# Designing a minibinder against a three component ABC system middle component

The target is the middle component of a three component ABC system from Hymenobacter, or possibly one domain of it.

Target sequence: MAQPNDKYLFNNTAIGLVGILSTLQKSNGIDIANFLLISPLLLHAETLKFLRTPNVRIRSIEEFLVKSPKTFINFPDRYESLLSMSFNCLTIAIEAGYLILNNNFVYPTEKLLKYKFHSKLGLRANELTKAAAKLAHLLAANSNTLYLNLRINL

Starting binder: MSKKDKEKAKQIKKLTKRHFDVFLKLIDDLENDGDFDDDEQKKIKKARKRIKKLKKKSSKEEIESVSTTMDRFKNYVSDLLEILQDILT

Predicted starting complex, target first:
Amino acid sequence: MAQPNDKYLFNNTAIGLVGILSTLQKSNGIDIANFLLISPLLLHAETLKFLRTPNVRIRSIEEFLVKSPKTFINFPDRYESLLSMSFNCLTIAIEAGYLILNNNFVYPTEKLLKYKFHSKLGLRANELTKAAAKLAHLLAANSNTLYLNLRINL
Amino acid sequence: MSKKDKEKAKQIKKLTKRHFDVFLKLIDDLENDGDFDDDEQKKIKKARKRIKKLKKKSSKEEIESVSTTMDRFKNYVSDLLEILQDILT
Repeated sequence: MAQPNDKYLFNNTAIGLVGILSTLQKSNGIDIANFLLISPLLLHAETLKFLRTPNVRIRSIEEFLVKSPKTFINFPDRYESLLSMSFNCLTIAIEAGYLILNNNFVYPTEKLLKYKFHSKLGLRANELTKAAAKLAHLLAANSNTLYLNLRINL
Repeated sequence: MSKKDKEKAKQIKKLTKRHFDVFLKLIDDLENDGDFDDDEQKKIKKARKRIKKLKKKSSKEEIESVSTTMDRFKNYVSDLLEILQDILT
């Protein structure tokens, strides 16, 4: 008997891993608290569309909240719903040698820095990589500030 | 500590509790899949016990500042990930 949830879990993990790795590839390390924000931001269609747009420059999460408040309406629910996937993705990435966790920061390894995301990974993966540098920049901010701001709709 | 700061710290502590609960469910899901041998099942049971100890420790901690509460949150998330890594290696 097929279980529909297995199909969705596999798809989420694969695309979640692309989003996380592409973001970490464009960073010098991300605080573990800010790392957990990657998937709920990047795997939300409206947020991804905004971030991948070439002519839109967002310098902070505060600016993002002002310019696109609808993208954050259910953010705490999205955060919680994607936590298990984020934990699994990080564990997989560490075991595969792409990321390390040290002193509460997640760092890309040389293996990840050399990795080339191929066009054969599909259209959605290509969209994630276009947003990755902007997201990495936004997530360099202080984690206390980010967490407080992202609960505006609570 | 100000009233605003107390409320902020309480929210971070609540967030920490939710992470323990999510991680315990993750451990339950791993155990129920049945893919692990006897040695790995022992690691899962030990991990669950350790996570419950951390959760109890967290619940007993007094709020001292927003910054300290956030640092503890980060430390607990890192501890949880190390526990998960130990199960899978």

All structures and outcomes described here are computed predictions, with no experimental check.

## K74Q + L84T

These two mutations in binder helix 3 are predicted to strongly destabilize the complex relative to the starting design, which remains the template. Q74 keeps the lysine's hydrogen bond to target S143 but, being neutral, cannot form its salt bridge with target D31. The smaller, polar T84 gives up the leucine's contacts with target F87 and T91. Either loss could be responsible.

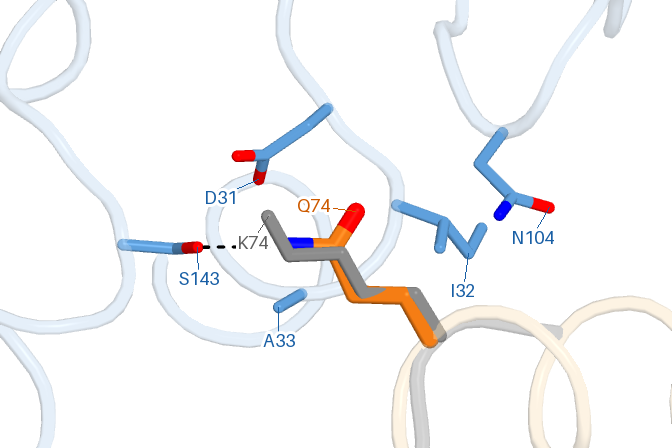
K74Q near target D31, I32, A33, N104 and S143, with the old side chain in gray, the new one in orange and target residues in blue. The close-ups each come from a single predicted structure, whose polar contacts are dashed; a bond that most other predictions lack is treated as absent in the text.

## D33E + F73Y

This variant is predicted to stabilize the complex and becomes the template. In helix 3, Y73 stays against target A33 and trades the phenylalanine's contact with target Y147 for a hydrogen bond to target Y79. Binder K8 also gains a hydrogen bond to the Y147 backbone. Position 33, in helix 1, makes no lasting contact with either side chain. The new hydroxyl is a tempting explanation, but the pair does not isolate it.

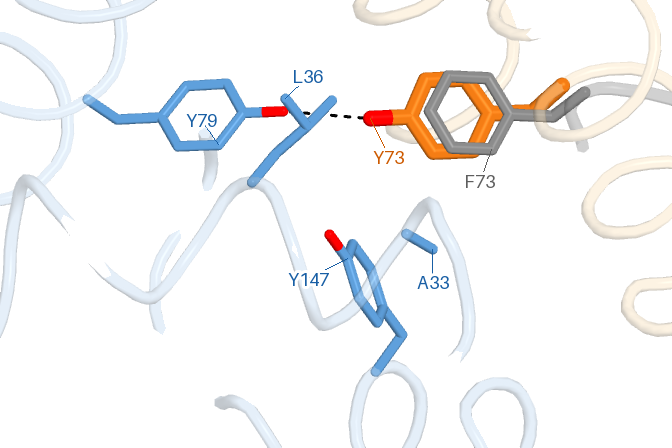
F73Y with target A33, L36, Y79 and Y147.

## R18S + F36R + N75S

A large destabilization is predicted, and the template stays. In helix 1, R18 forms a salt bridge with target E80 and a hydrogen bond to the backbone of target L154; serine is too short for either. In helix 3, S75 only grazes target N104, to which the asparagine donates or accepts a hydrogen bond. Binder loop position 36 stays clear of the target. The lost polar interactions probably account for much of the cost.

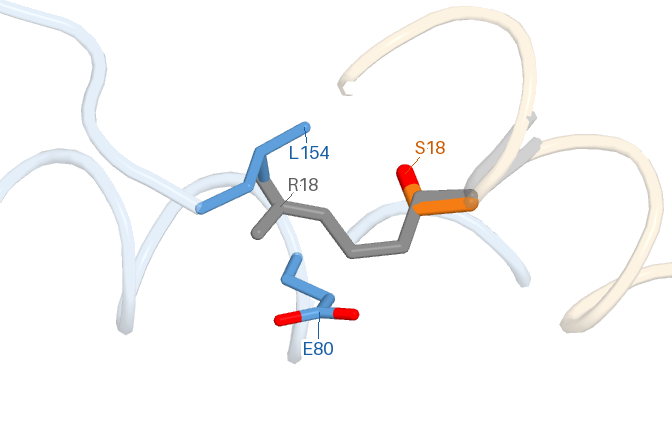
R18S with target E80 and L154.

## K8Q + Y73F

Predicted stability is essentially unchanged, so neither mutation is kept. In helix 1, Q8 hydrogen-bonds to the target backbone at N144, where lysine engages Y147 and L150. F73 loses the bond to target Y79 but regains contact with Y147, as does binder L15. These exchanges may balance, and they suggest that the Y73 hydroxyl is not essential.

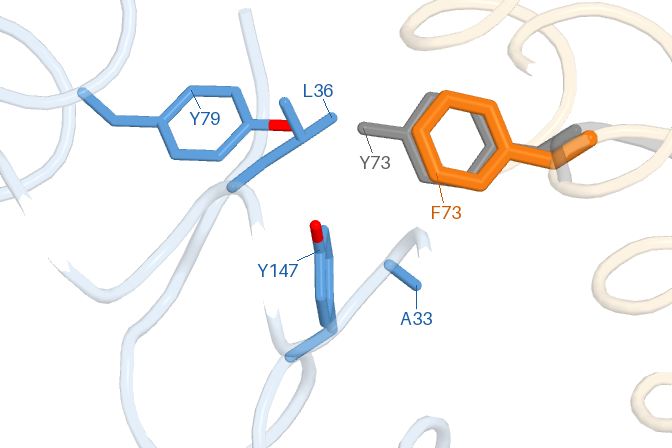
Y73F with target A33, L36, Y79 and Y147.

## E40K + S67L

Together these are predicted to destabilize the complex severely and are discarded. S67, in helix 3, hydrogen-bonds to target N144, whereas leucine has no polar group to offer and merely brushes it. Binder K8 also loses its hold on target Y147. Position 40, in helix 2, has no stable target contact, so any effect of its charge reversal would be indirect.

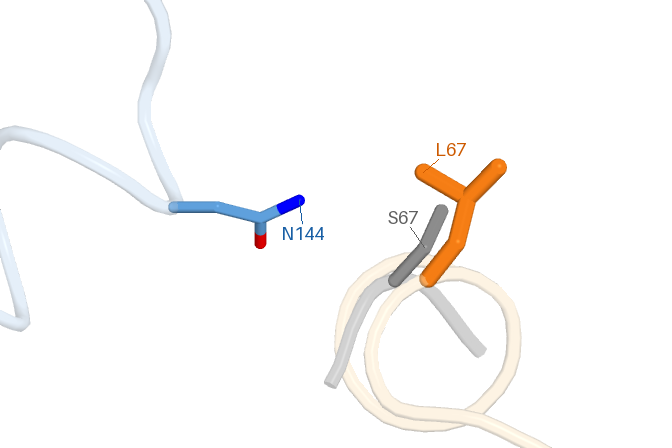
S67L beside target N144.

## K8M + F36W + E40F

The prediction is a much less stable complex, leaving the template as it is. M8 lies against target Y147, L148 and R151 but lacks the amine that bonds to the target backbone. Binder Q11, L15 and R18 also lose interactions with target N153 or L154, suggesting a looser grip on the target's C-terminal tail. The new aromatics at binder positions 36 and 40 find no steady partner.

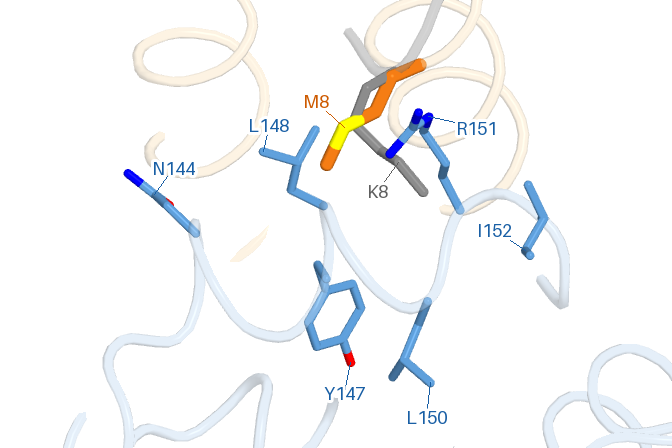
K8M with target Y147, L148, L150 and R151.

## E33F + L84I + I87R

This combination is predicted to be strongly destabilizing and is dropped. In the template, only L84 of the three engages the target, at F87. The variant has no reliable binding pose, so its contacts cannot explain the result. A β-branched residue at 84 and a new charge at binder position 87 might disturb helix 3, but that is conjecture.

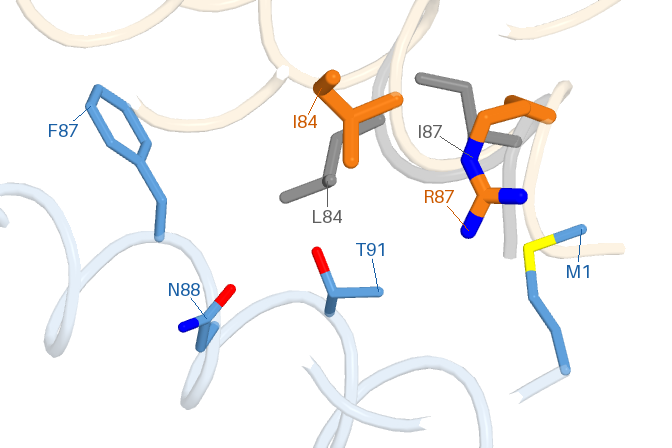
L84I and I87R, with the variant laid onto the template's pose, near target F87, N88 and T91.

## R18Y + E40H + L81I

The complex is predicted to lose a great deal of stability, and the template stands. Y18 rests against target E80 and L83, but without arginine's charge there is no salt bridge, and the bond to the L154 backbone goes too. In helix 3, I81 retains target F87, L90 and L101 while losing I32. H40 makes no persistent contact. As with R18S, losing the arginine is a plausible cause, though not an isolated one.

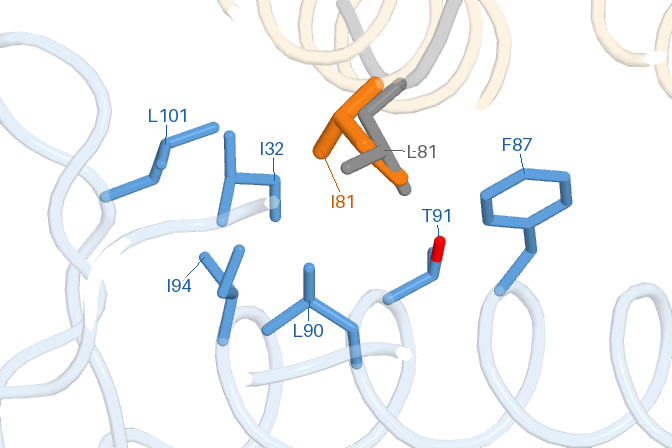
L81I among target I32, F87, L90 and L101.

## K8L + Q11H

These helix 1 mutations are predicted to destabilize the complex sharply and are not adopted. L8 touches target L148 and R151 but cannot make the lysine's backbone hydrogen bonds. H11 shifts from target N153 to bond with the backbone of L154, while binder L15 and R18 lose their interactions with that residue. The histidine may simply displace existing partners of the tail.

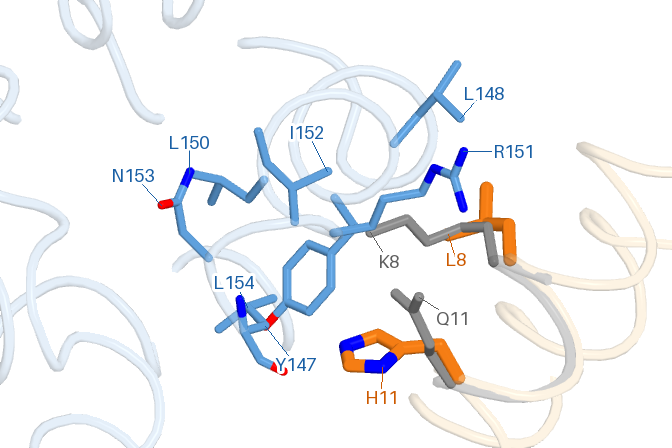
K8L and Q11H along target Y147, L148 and L150 to L154.

## K8Y + L81V

No clear change in stability is predicted, and the template is retained. Y8 lies along target Y147 and L148 and hydrogen-bonds to N144. Like glutamine, and unlike methionine or leucine, it offers a polar group, which may be why it is tolerated here. V81 loses target I32 but still reaches F87, L90 and L101. Binder S67 loses its bond to N144 with no evident net penalty.

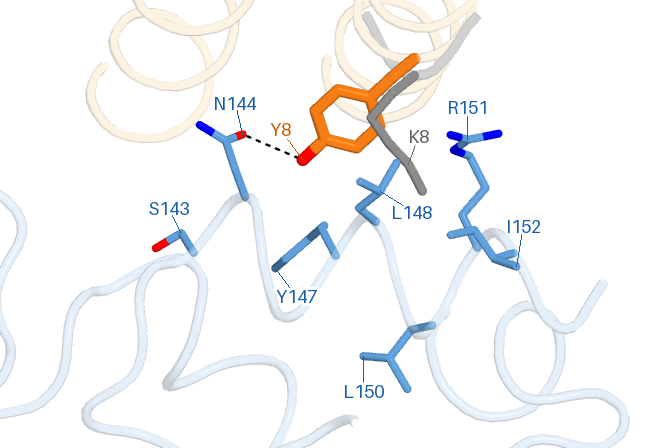
K8Y with target N144, Y147, L148 and L150.

## S59A + V77L + S78T

The three mutations are predicted to stabilize the complex, and this variant becomes the template. In helix 3, L77 keeps the valine's contacts with target I32, L36 and F87 and extends to A33. T78 preserves the hydrogen bond to target N104, while its extra methyl group allows contact with target L101, which binder L81 relinquishes. A59, in helix 2, is away from the interface. Fuller packing of this hydrophobic patch is the likely benefit, although alanine's helix preference could contribute.

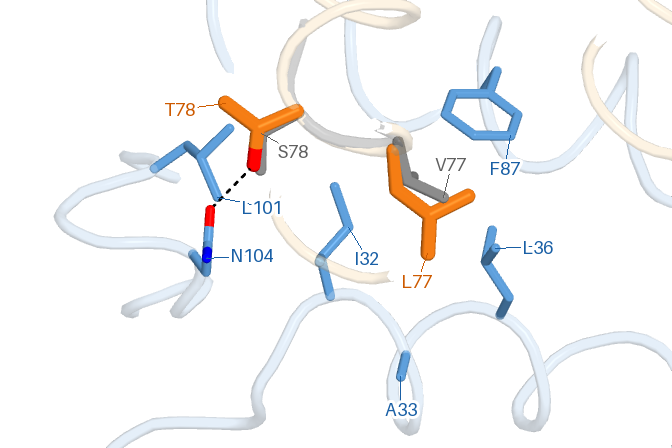
V77L and S78T with target I32, A33, L36, F87, L101 and N104.

## K4W + K8Y + F23K

Marked destabilization is predicted for this helix 1 variant, which is set aside. W4 removes a positive charge near target R151 but gains no steady contact. Y8 bonds to the backbone of target N144 and no longer touches Y147. K23 still meets target F87, but puts a charge where an aromatic ring was, and the binder's pose shifts. Since K8Y is tolerated alongside L81V, suspicion falls on the other two mutations, particularly F23K.

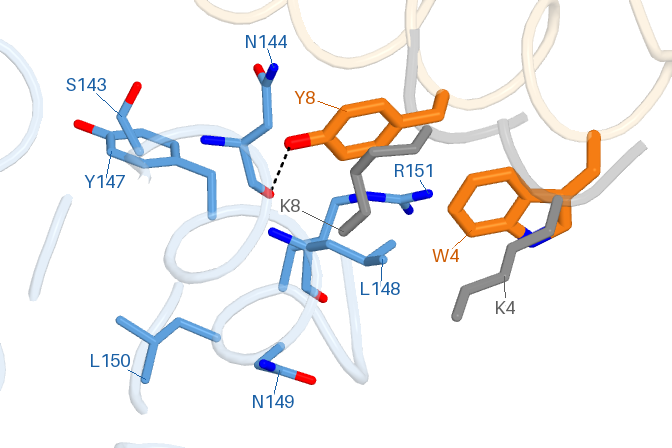
K8Y and K4W near target N144, Y147, L148 and R151.

## V22K + Q85R

This pair is predicted to destabilize the complex and is not carried forward. In helix 1, V22 sits against target E80 and L83, whereas lysine only skims them. In helix 3, R85 turns the glutamine's marginal contacts into packing against target T91 and a salt bridge with E95. The new ion pair apparently does not make up for the lost valine packing.

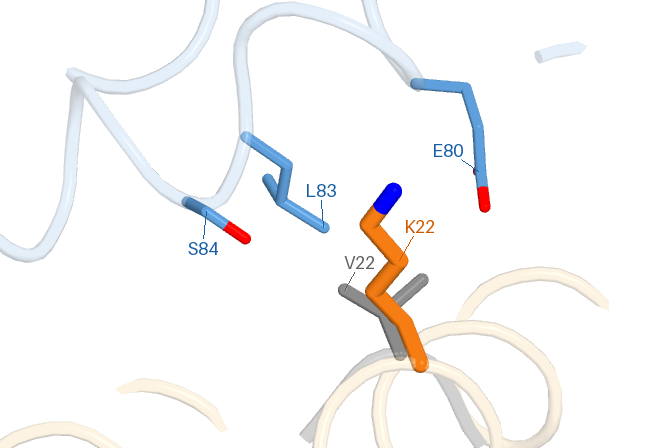
V22K with target E80, L83 and S84.

## V22K + L26Y

Here the predicted destabilization is large, and the template is unchanged. K22 now forms a salt bridge with target E80 but loses L83. One helical turn along, Y26 hydrogen-bonds to target N88, where leucine only grazes S84. Binder H19 also stops packing against target Y79. Both V22K variants suggest that a compact hydrophobic residue suits this site better than an added charge.

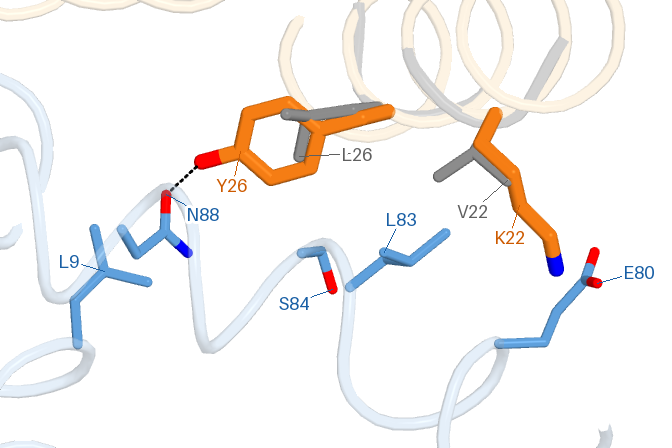
V22K and L26Y near target E80, L83, S84 and N88.

## L26Y + L81A

Predicted stability stays about level, so the template is kept. Y26 settles against target S84. A81 loses target L90 but still touches F87, which binder L80 now contacts too. Position 81 therefore seems not to need a large side chain, unless the tyrosine compensates. The tolerance of L26Y here also points toward V22K as the main liability in the preceding variant.

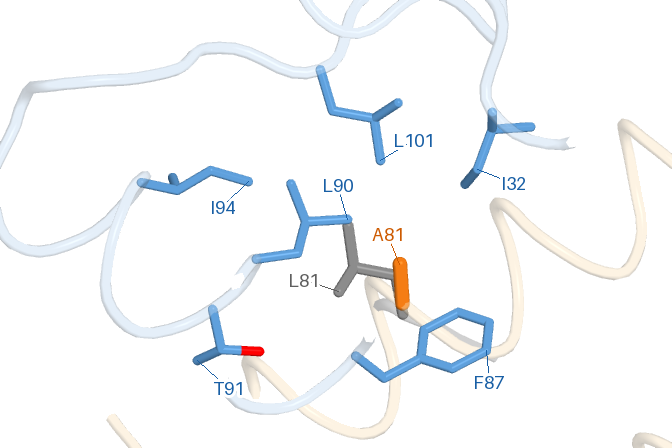
L81A with target F87, L90 and neighboring residues.

## Q11Y + E33S + Y73F

This variant is predicted neither to stabilize nor to destabilize the complex appreciably, and is not kept. Y11 leaves target N153 to lie against L148, R151 and I152, bonding to the backbone of Y147 and I152. Binder K8 loses Y147, so the tyrosine seems to take over part of its role. F73 keeps target A33 and Y147 without the bond to Y79, and S33 loses only the glutamate's faint contact with target P4.

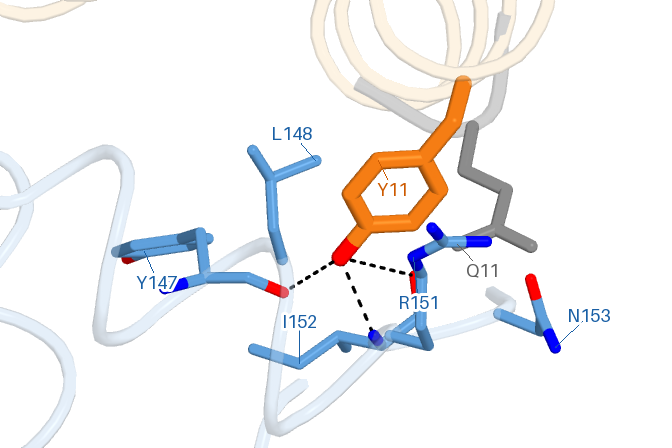
Q11Y with target Y147, L148, R151, I152 and N153.

## D29S + L77V

A less stable complex is predicted, and L77 stays in the template. The return to valine loses target A33, while binder Y73 loses target Y147 and T78 loses target L101. Position 29, in helix 1, has no regular contact before or after. This supports leucine as a contributor to the earlier gain, although an indirect effect of D29S cannot be excluded.

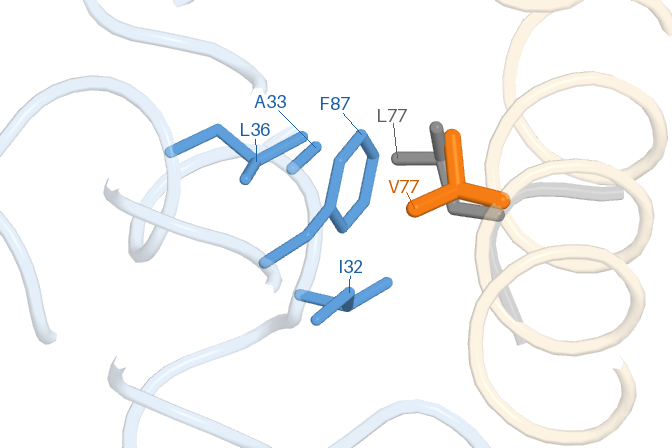
L77V with target I32, A33, L36 and F87.

## Q11V + S67Y

These mutations are predicted to destabilize the complex substantially and are discarded. V11 gives up target N153 and scarcely reaches I152. Y67 loses the serine's hydrogen bond to target N144, and binder K8 lets go of target Y147, just as with S67L. Because the N144 bond also disappears in variants of unchanged stability, bulk at 67 may be the greater problem.

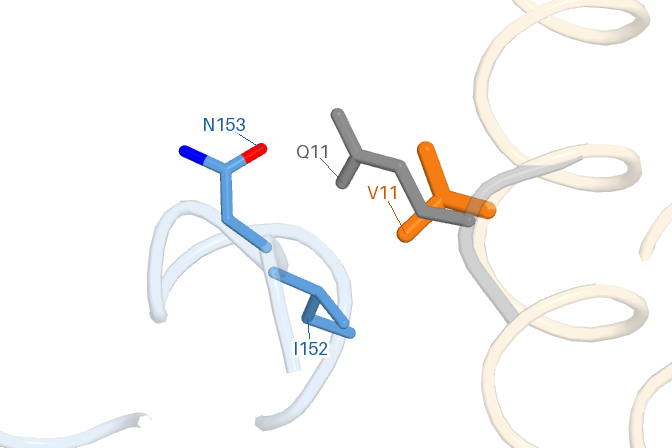
Q11V near target I152 and N153.

## What the target wants from a binder

The best design overall carries D33E + S59A + F73Y + V77L + S78T. It is predicted to form a more stable complex than the starting binder, with a confidently modelled interface.

Final binder: MSKKDKEKAKQIKKLTKRHFDVFLKLIDDLENEGDFDDDEQKKIKKARKRIKKLKKKSAKEEIESVSTTMDRYKNYLTDLLEILQDILT

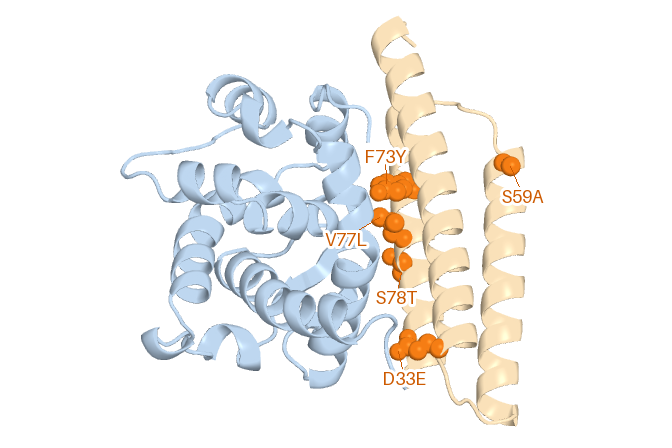
The final complex, with the target in pale blue, the binder in pale orange and side chains that differ from the start as orange spheres.

The predictions favor a hydrophobic center built from binder helices 1 and 3. Leucine at 77 fills the patch formed by target I32, A33, L36 and F87, while binder F23 and L84 also meet F87 and V22 covers target L83. Threonine at 78 suits a site offering both target L101 and N104. Position 73 accepts tyrosine or phenylalanine, and 81 tolerates smaller nonpolar residues. Binder H19, M70 and L88 also contribute contacts but are never varied.

Around that center, the predictions favor keeping binder R18 opposite target E80 and K74 opposite target D31, a hydrogen-bonding side chain at 8, and a small polar residue at 67. Glutamine or tyrosine at 11 can engage the target's tail.

They disfavor lysine at 22 or 23, purely nonpolar residues at 8, bulk at 67 and β-branched residues at 84. Every variant altering binder F36 or E40 is also predicted to be much less stable, though neither residue contacts the target and each of those variants changes the interface too. Since mutations always come in groups, all of these preferences are inferences, firmest where several variants agree.